# Side-chain replacements in a nanobody against dihydrofolate reductase

The target is dihydrofolate reductase from Cellulosilyticum: MICLIAAVSKNNQIGLHNQMPWHIPEDLAYFREVTSGHTVIMGRKTFESIGKPLPHRTNMVLTTNPNFSAEGVVVLHSLNEALELCKTTTEAVFVIGGGEIYKAFLPFAEYLYITLIDEVVEGDTCFPDYQKDFQLIKSTCSKSQTSTGHYFFFTLWKRIGH

The starting nanobody, numbered sequentially along its chain: QVQLVESGGGLVQAGGSLRLSCAASGRTSSIVVMGWFRQAPGKEREFVAAINSYFDLTYYADSVKGRFTISRDNAKNTVYLQMNSLKPEDTAVYYCAASVSWFYAFREESYKYWGQGTQVTVSS

This is the structural model for those sequences.
């Protein structure tokens, strides 16, 4: 089962020059709670920016570079390879970015875990258009506020049938 | 604005230990990565260690692995560098740095805020 997990601004931004435009400790705790014990899939650029595998998770890196390797990760060389591997498990697999990886996996996702941040931010990377194909099934207001005083929402979206 | 103040530098004999501290003050709530860099005379500044609180990860330069330990006290907004088994080649000015993003914690250009530096001298 393929899931996407992302934090998305009011203006649909997920990054600026390969950086998050914000830091939200409560969202980090949520990300860790939802993804720990599961498989995560990320692009090579995202992995290189982190520099190490995320602890307590099976880390998979999708890249077209046949020579890429890194200690502690499973390397996947095509979207089809990743999709075939996802068919062999009943457990959730979380796509954690970046932007091109979200776009590639969106057509195959059953659930979207989207933290909606009530801020307009400058960015150069958008989360793909999902609202026509997914239905909001849960929304939970944050306990904390962003550094600019805004609440944010942990939302869960499910793919619309047919 | 974030201000970083290093302390704990000094003169030590080879094989000895020092503990550096870096206190962050100001608008610190958005800091997710704190790290240490060093610059020896006539050399470029190089990465030493970093702690990424966003992903619970620590990073070390190969030259210090197993000898140096980075830690963070989030309540005090302070990062520590415990330096053991010091060598003369560890002699440098040590700079504390901080970033509001988790990207490339091991690269100098990822850091927005810098301290003034503290001198560490290791005698033979």
């Amino acid at each position: 089962m393929i899931c996407l997990i992302a934090a998305v601004s009011k203006n649909n931004q997920i990054g600026l020059h390969n950086q998050m435009p914000w830091h939200i400790p409560e969202d980090l705790a949520y990300f860790r709670e939802v993804t720990s014990g599961h498989t995560v899939i990320m692009g090579r650029k995202t992995f290189e920016s982190i520099g190490k595998p995320l602890p307590h998770r099976t880390n998979m890196v999708l890249t077209t570079n046949p020579n890429f390797s890194a200690e502690g990760v499973v390397v996947l060389h095509s979207l089809n390879e990743a999709l075939e591997l996802c068919k062999t498990t009943t457990e959730a697999v979380f796509v954690i970015g970046g932007g091109e990886i979200y776009k590639a996996f969106l057509p195959f996702a059953e659930y979207l875990y989207i933290t909606l941040i009530d801020e307009v931010v400058e960015g150069d990377t958008c989360f793909p258009d999902y609202q026509k194909d997914f239905q909001l099934i849960k929304s939970t207001c944050s306990k904390s506020q962003t550094s600019t005083g805004h609440y944010f929402f942990f939302t869960l979206w499910k793919r619309i049938g047919h | 604005q974030v201000q970083l103040v290093e302390s704990g530098g000094g003169l030590v004999q080879a094989g000895g230990s020092l503990r550096l501290s870096c206190a962050a003050s100001g608008r610190t709530s958005s800091i997710v990565v704190m790290g240490w860099f060093r610059q020896a005379p006539g050399k470029e500044r190089e990465f030493v260690a970093a702690i990424n609180s966003y992903f619970d990860l620590t990073y070390y330069a190969d030259s210090v692995k197993g000898r140096f330990t980075i830690s963070r006290d989030n309540a005090k907004n302070t990062v520590y560098l415990q330096m053991n088994s010091l060598k003369p080649e560890d002699t440098a000015v040590y700079y504390c740095a901080a970033s509001v993003s988790w990207f490339y914690a091991f690269r100098e250009e990822s850091y927005k805020y810098w301290g003034q530096g503290t001198q560490v001298t290791v005698s033979s």

All structures and changes in binding here come from computation, not measurement.

## Leucine in place of Phe103

Problem: What happens when this CDR3 aromatic becomes leucine?

Solution: The predicted effect is strongly positive. Phenylalanine lies against the target's Asn18, Gln19 and Ser49, whereas leucine keeps Ser49 and reaches Met20, His23 and Ile50. A smaller aliphatic side chain probably fits this more hydrophobic patch better.

The binder's Ser101 and Trp102 also gain hydrogen bonds to target His23, although its Val32 leaves that residue. This variant becomes the reference, the best design so far.

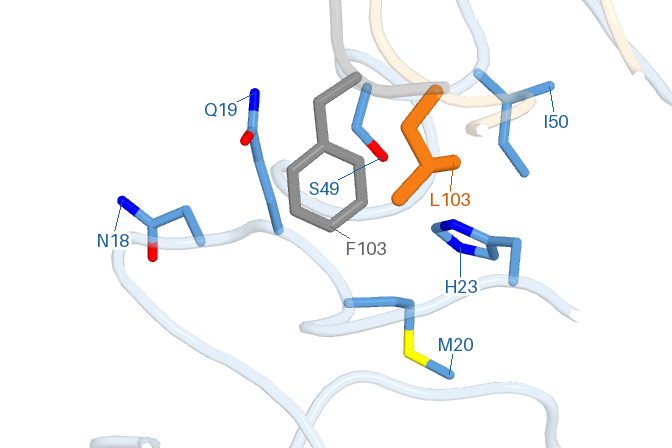
Leucine (orange) in place of Phe103 (gray), with target residues including Met20, His23 and Ile50 in blue. Each close-up shows one of several predicted models, with close polar atoms joined by dashes; the text counts only contacts that most of the models share.

## Aspartate in place of Tyr54

Problem: How does an acid fare at this CDR2 position?

Solution: The replacement is computed to be highly unfavorable, and no reliable binding pose emerges. Tyrosine rests on the target's Pro25 and hydrogen-bonds through its backbone to Arg32. Short, charged aspartate is probably a poor substitute for a ring against proline. Tyr54 stays.

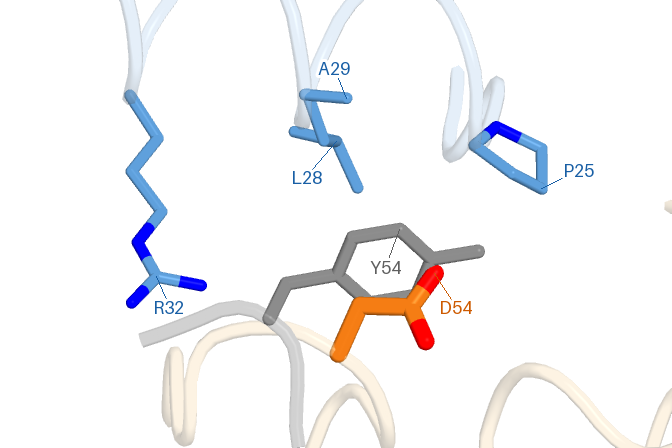
Aspartate in place of Tyr54, near target Pro25, Leu28 and Arg32.

## Proline in place of Ala105

Problem: What does a more rigid residue do here in CDR3?

Solution: Predicted binding is essentially unchanged. Alanine has no consistent target contact, and proline only grazes the target's Ser49 and Ile50, apparently adding little. The reference keeps alanine.

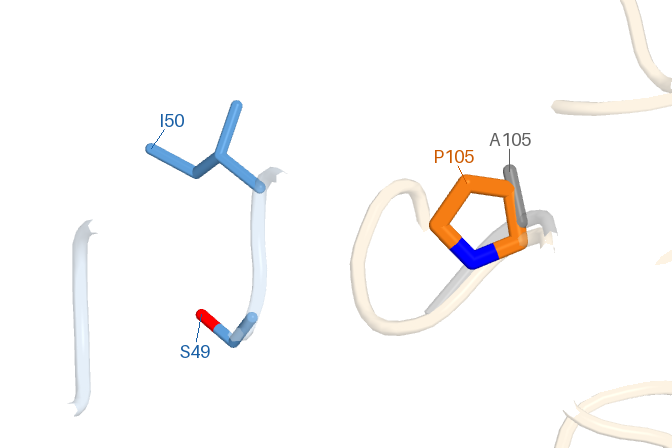
Proline in place of Ala105, beside target Ser49 and Ile50.

## Leucine in place of Phe55

Problem: What follows from exchanging this CDR2 ring for a branched chain?

Solution: The predicted effect is strongly negative. Phenylalanine sits against the target's Phe31, Arg32, Leu54 and Arg57, while the leucine variant has no dependable pose. Reduced coverage of that patch may matter in this sequence context. The reference is unchanged.

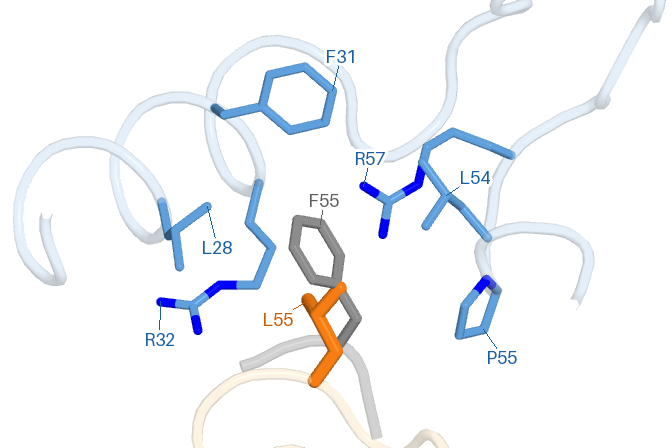
Leucine in place of Phe55, laid onto the reference pose near target Phe31, Arg32, Leu54 and Arg57.

## Leucine in place of Phe55, valine in place of Phe106

Problem: What if the same replacement comes with valine in CDR3?

Solution: Together they are computed to be favorable, and both enter the reference. Leu55 nestles against the target's Leu28, Phe31 and Arg32, a plausible setting for a hydrophobic chain. The binder's Val32 gains target Pro25, and its Leu57 gains target Leu54.

Phe106 only brushes the target's Glu48, Ser49 and Gly51, and valine makes no lasting contact. Valine evidently changes how Leu55 fares, but the contacts do not show why, and it is not tested alone.

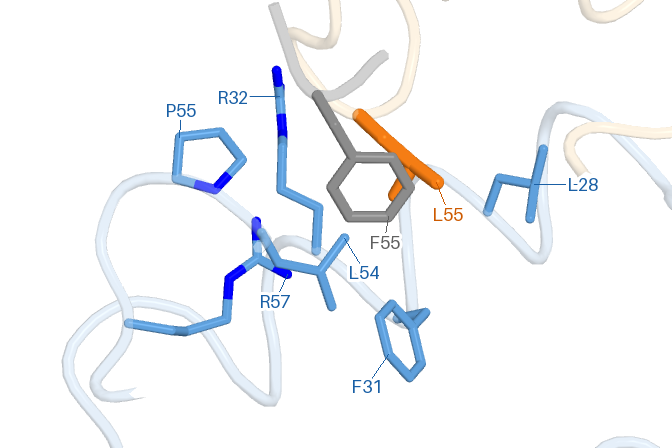
Leucine in place of Phe55, with target Leu28, Phe31 and Arg32.

## Leucine in place of Val100, proline in place of Trp102

Problem: How does CDR3 respond to this pair?

Solution: The predicted effect is neutral, so the reference stands. Position 100 barely reaches the target either way. Proline retains tryptophan's packing on target His23 and Leu28 but loses Ile50 and Leu54. Lacking an NH group, it also gives up the hydrogen bonding to His23. The contacts do not explain why these losses cost so little.

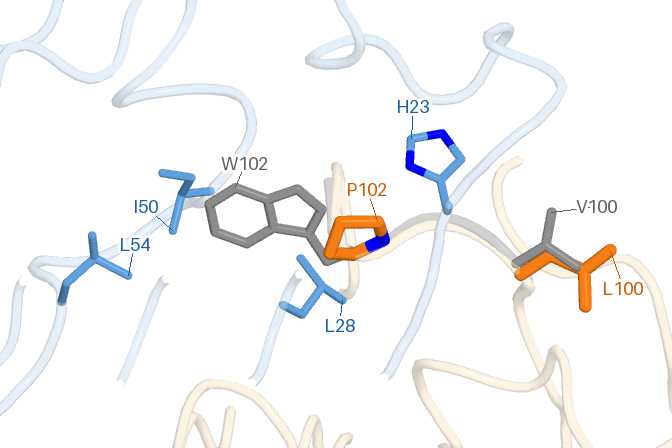
Leucine in place of Val100 and proline in place of Trp102, near target His23, Leu28 and Ile50.

## Threonine in place of Asp56, glutamine in place of Tyr59

Problem: What do these neutral polar residues do in CDR2?

Solution: The pair is computed to be very unfavorable and is dropped, with no trustworthy pose. In the reference, Asp56 forms a salt bridge with target Arg32, while Tyr59 lies against target Lys52 and hydrogen-bonds to the Ile50 backbone. Losing the charge, the ring or both could be responsible.

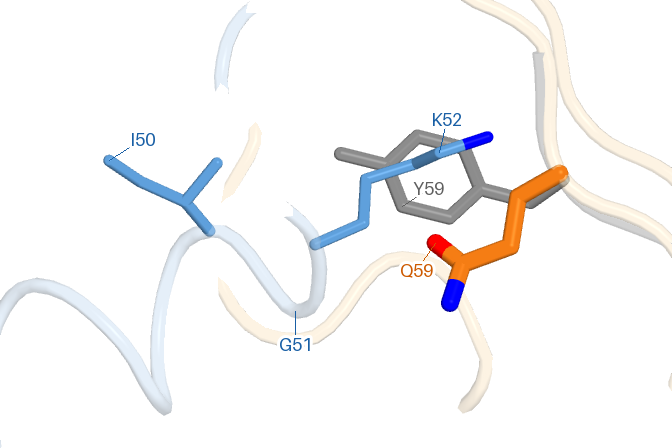
Glutamine in place of Tyr59, laid onto the reference pose by target Ile50, Gly51 and Lys52.

## Asparagine in place of Leu55, glutamine in place of Asp56

Problem: How do neighboring amides fare in CDR2?

Solution: A large negative effect is predicted, and the pose is uncertain. Asparagine is probably too polar for leucine's place against target Leu28 and Phe31, and glutamine has no charge to pair with Arg32. Their contributions cannot be separated, and neither is kept.

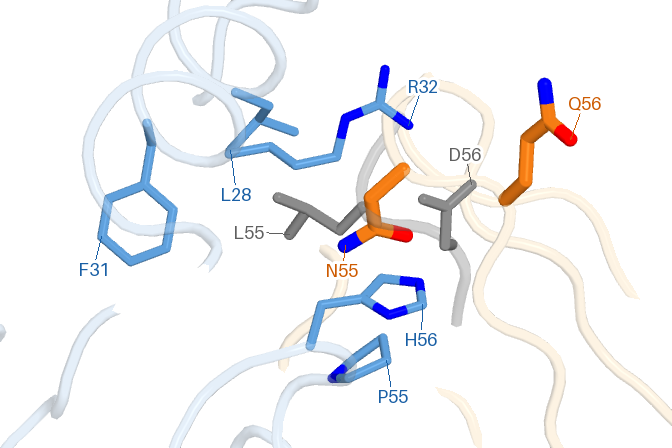
Asparagine in place of Leu55 and glutamine in place of Asp56, laid onto the reference pose near target Leu28, Phe31 and Arg32.

## Leucine in place of Ser29, glutamate in place of Asp56

Problem: What comes of a longer acid in CDR2 and a leucine in CDR1?

Solution: Computed binding stays about level, and the reference holds. Position 29 skims target Pro25 with either residue. Glutamate loses the salt bridge and only lightly touches the target's Arg32, Pro55 and His56. The bridge itself therefore seems dispensable here, though a nearby negative charge may still help.

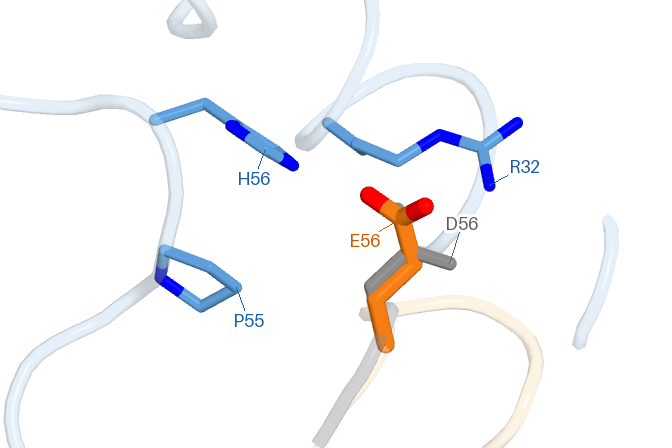
Glutamate in place of Asp56, beside target Arg32, Pro55 and His56.

## Histidine in place of Tyr104

Problem: What does a different ring do at this CDR3 position?

Solution: Its predicted effect is sharply negative, leaving no convincing pose. Tyrosine packs against target Ser49, and their backbones share a hydrogen bond. Histidine could in principle make that bond too, so its smaller, more polar ring is the likelier problem. Tyr104 remains.

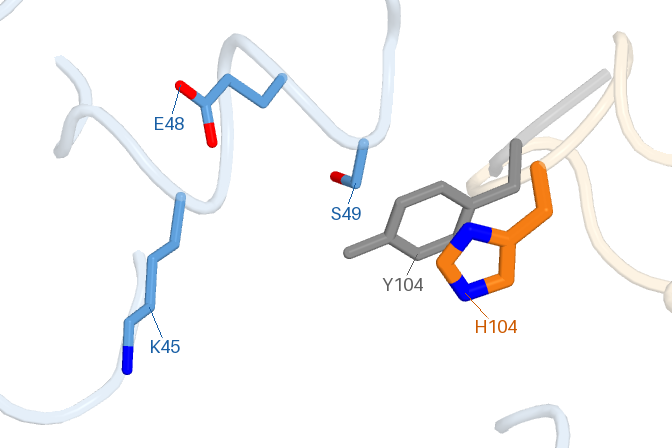
Histidine in place of Tyr104, laid onto the reference pose near target Lys45, Glu48 and Ser49.

## Phenylalanine in place of Asp56, alanine in place of Ser110

Problem: What happens with more hydrophobic residues in CDR2 and CDR3?

Solution: The combination is computed to be strongly unfavorable and is set aside. The nanobody adopts a different pose, with Phe56 against the target's Tyr111, Ile137 and Leu156 and the Arg32 salt bridge gone. Neither residue at binder position 110 makes steady contact. This points toward position 56 without isolating it.

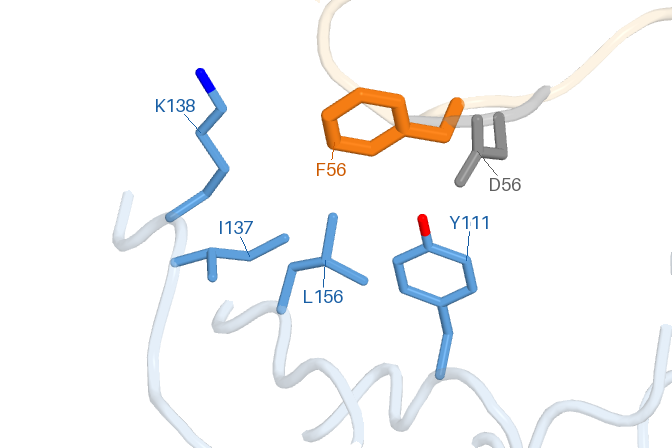
Phenylalanine in place of Asp56 near target Tyr111, Ile137 and Leu156, with the earlier binder laid onto the new pose.

## Isoleucine in place of Ser99, serine in place of Tyr111

Problem: How do these replacements near the ends of the binder's CDR3 fare?

Solution: The predicted effect is heavily negative, and the reference stays. No credible pose is found, yet neither original residue has a stable target contact, so lost contacts offer no explanation. One or both may support the loop's shape.

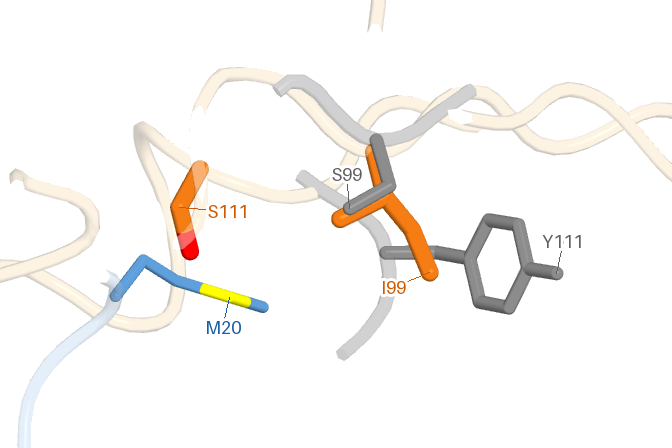
Isoleucine in place of Ser99 and serine in place of Tyr111, laid onto the reference pose with target Met20.

## Tyrosine in place of Thr58

Problem: What does a larger side chain do at this CDR2 position?

Solution: It is computed to be favorable, and Tyr58 joins the reference. Both residues hydrogen-bond to target Lys52 through their backbone, and the ring adds no target contact. The binder's Leu57 even loses its packing on target Pro55. The contacts leave the gain unexplained, though an effect on loop conformation is possible.

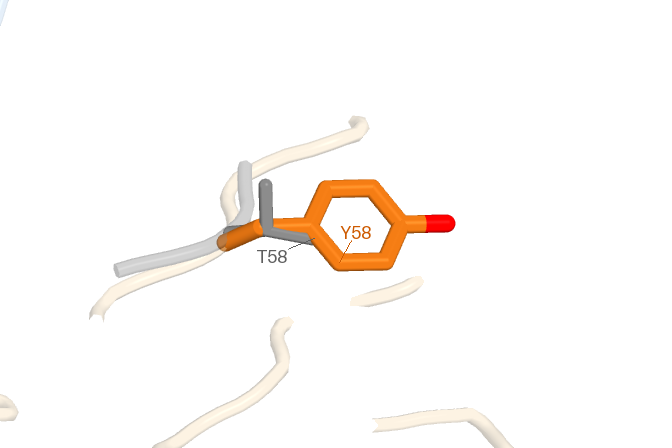
Tyrosine in place of Thr58, with no target residue close enough to be drawn.

## Glycine in place of Arg27 and of Tyr104

Problem: What follows from removing side chains in CDR1 and CDR3?

Solution: The predicted effect is large and negative, so both side chains stay. Gly27 loses arginine's hydrogen bond to the backbone of target Ser147. Gly104 keeps the backbone bond to target Ser49 but loses the packing on Gln19 and Ser49. As with histidine, this suggests that the tyrosine ring matters, although losing Arg27 or adding flexibility may contribute.

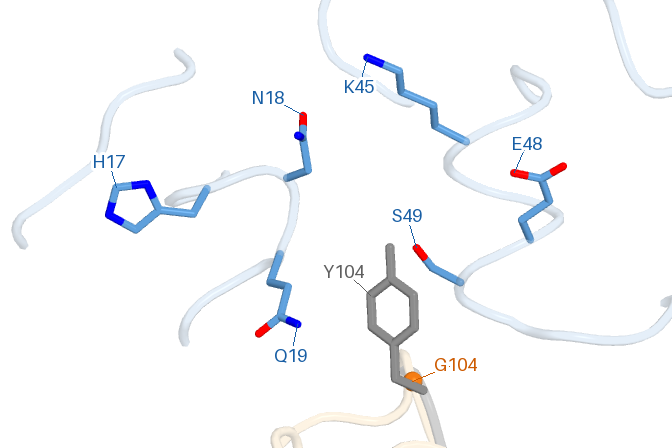
Glycine in place of Tyr104, near target Gln19, Glu48 and Ser49.

## Leucine in place of Val100, methionine in place of Leu103

Problem: How do longer hydrophobic chains fare in CDR3?

Solution: The computed effect is negligible, and neither is adopted. Leu100 only grazes target His23, losing the backbone hydrogen bond that valine makes in the current reference. Met103 keeps target Ser49 but loses His23 and Ile50, while the binder's Leu57 regains target Pro55. Position 103 seems to tolerate another aliphatic chain in this pairing.

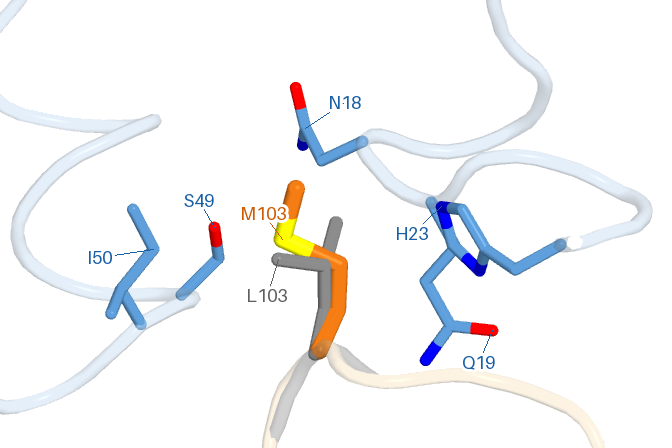
Methionine in place of Leu103, near target His23, Ser49 and Ile50.

## The resulting design

The best design overall carries Leu55, Tyr58, Leu103 and Val106. Its modelled interface is confident, and it is computed to be far more favorable than the start.

Its sequence: QVQLVESGGGLVQAGGSLRLSCAASGRTSSIVVMGWFRQAPGKEREFVAAINSYLDLYYYADSVKGRFTISRDNAKNTVYLQMNSLKPEDTAVYYCAASVSWLYAVREESYKYWGQGTQVTVSS

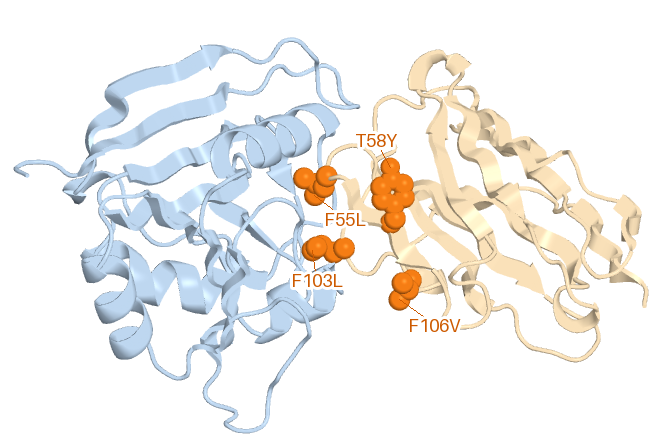
The final complex, with the target pale blue, the binder pale orange and the side chains that differ from the start as orange spheres.

## What this target wants from a binder

In CDR3, the predictions favor an aliphatic residue over phenylalanine at 103, with leucine meeting the target's His23, Ser49 and Ile50. They also favor tyrosine at 104, against target Gln19 and Ser49. The binder's Trp102 covers target His23, Leu28 and Ile50, though proline is tolerated there alongside Leu100.

In CDR2, they favor tyrosine at 54 against target Pro25, a hydrophobic residue at 55 near target Phe31, and an acid at 56 near target Arg32. Leucine at 55 is favored only with Val106. The binder's Leu57, Tyr58 and Tyr59 gather around target Lys52, with Tyr58 contributing a backbone bond.

The predictions argue against aspartate at 54 and histidine at 104. More tentatively, since these replacements come in pairs, they discourage removing the charge at 56, putting amides at 55 or 59, using glycine at 27 or 104, and altering the binder's Ser99 and Tyr111.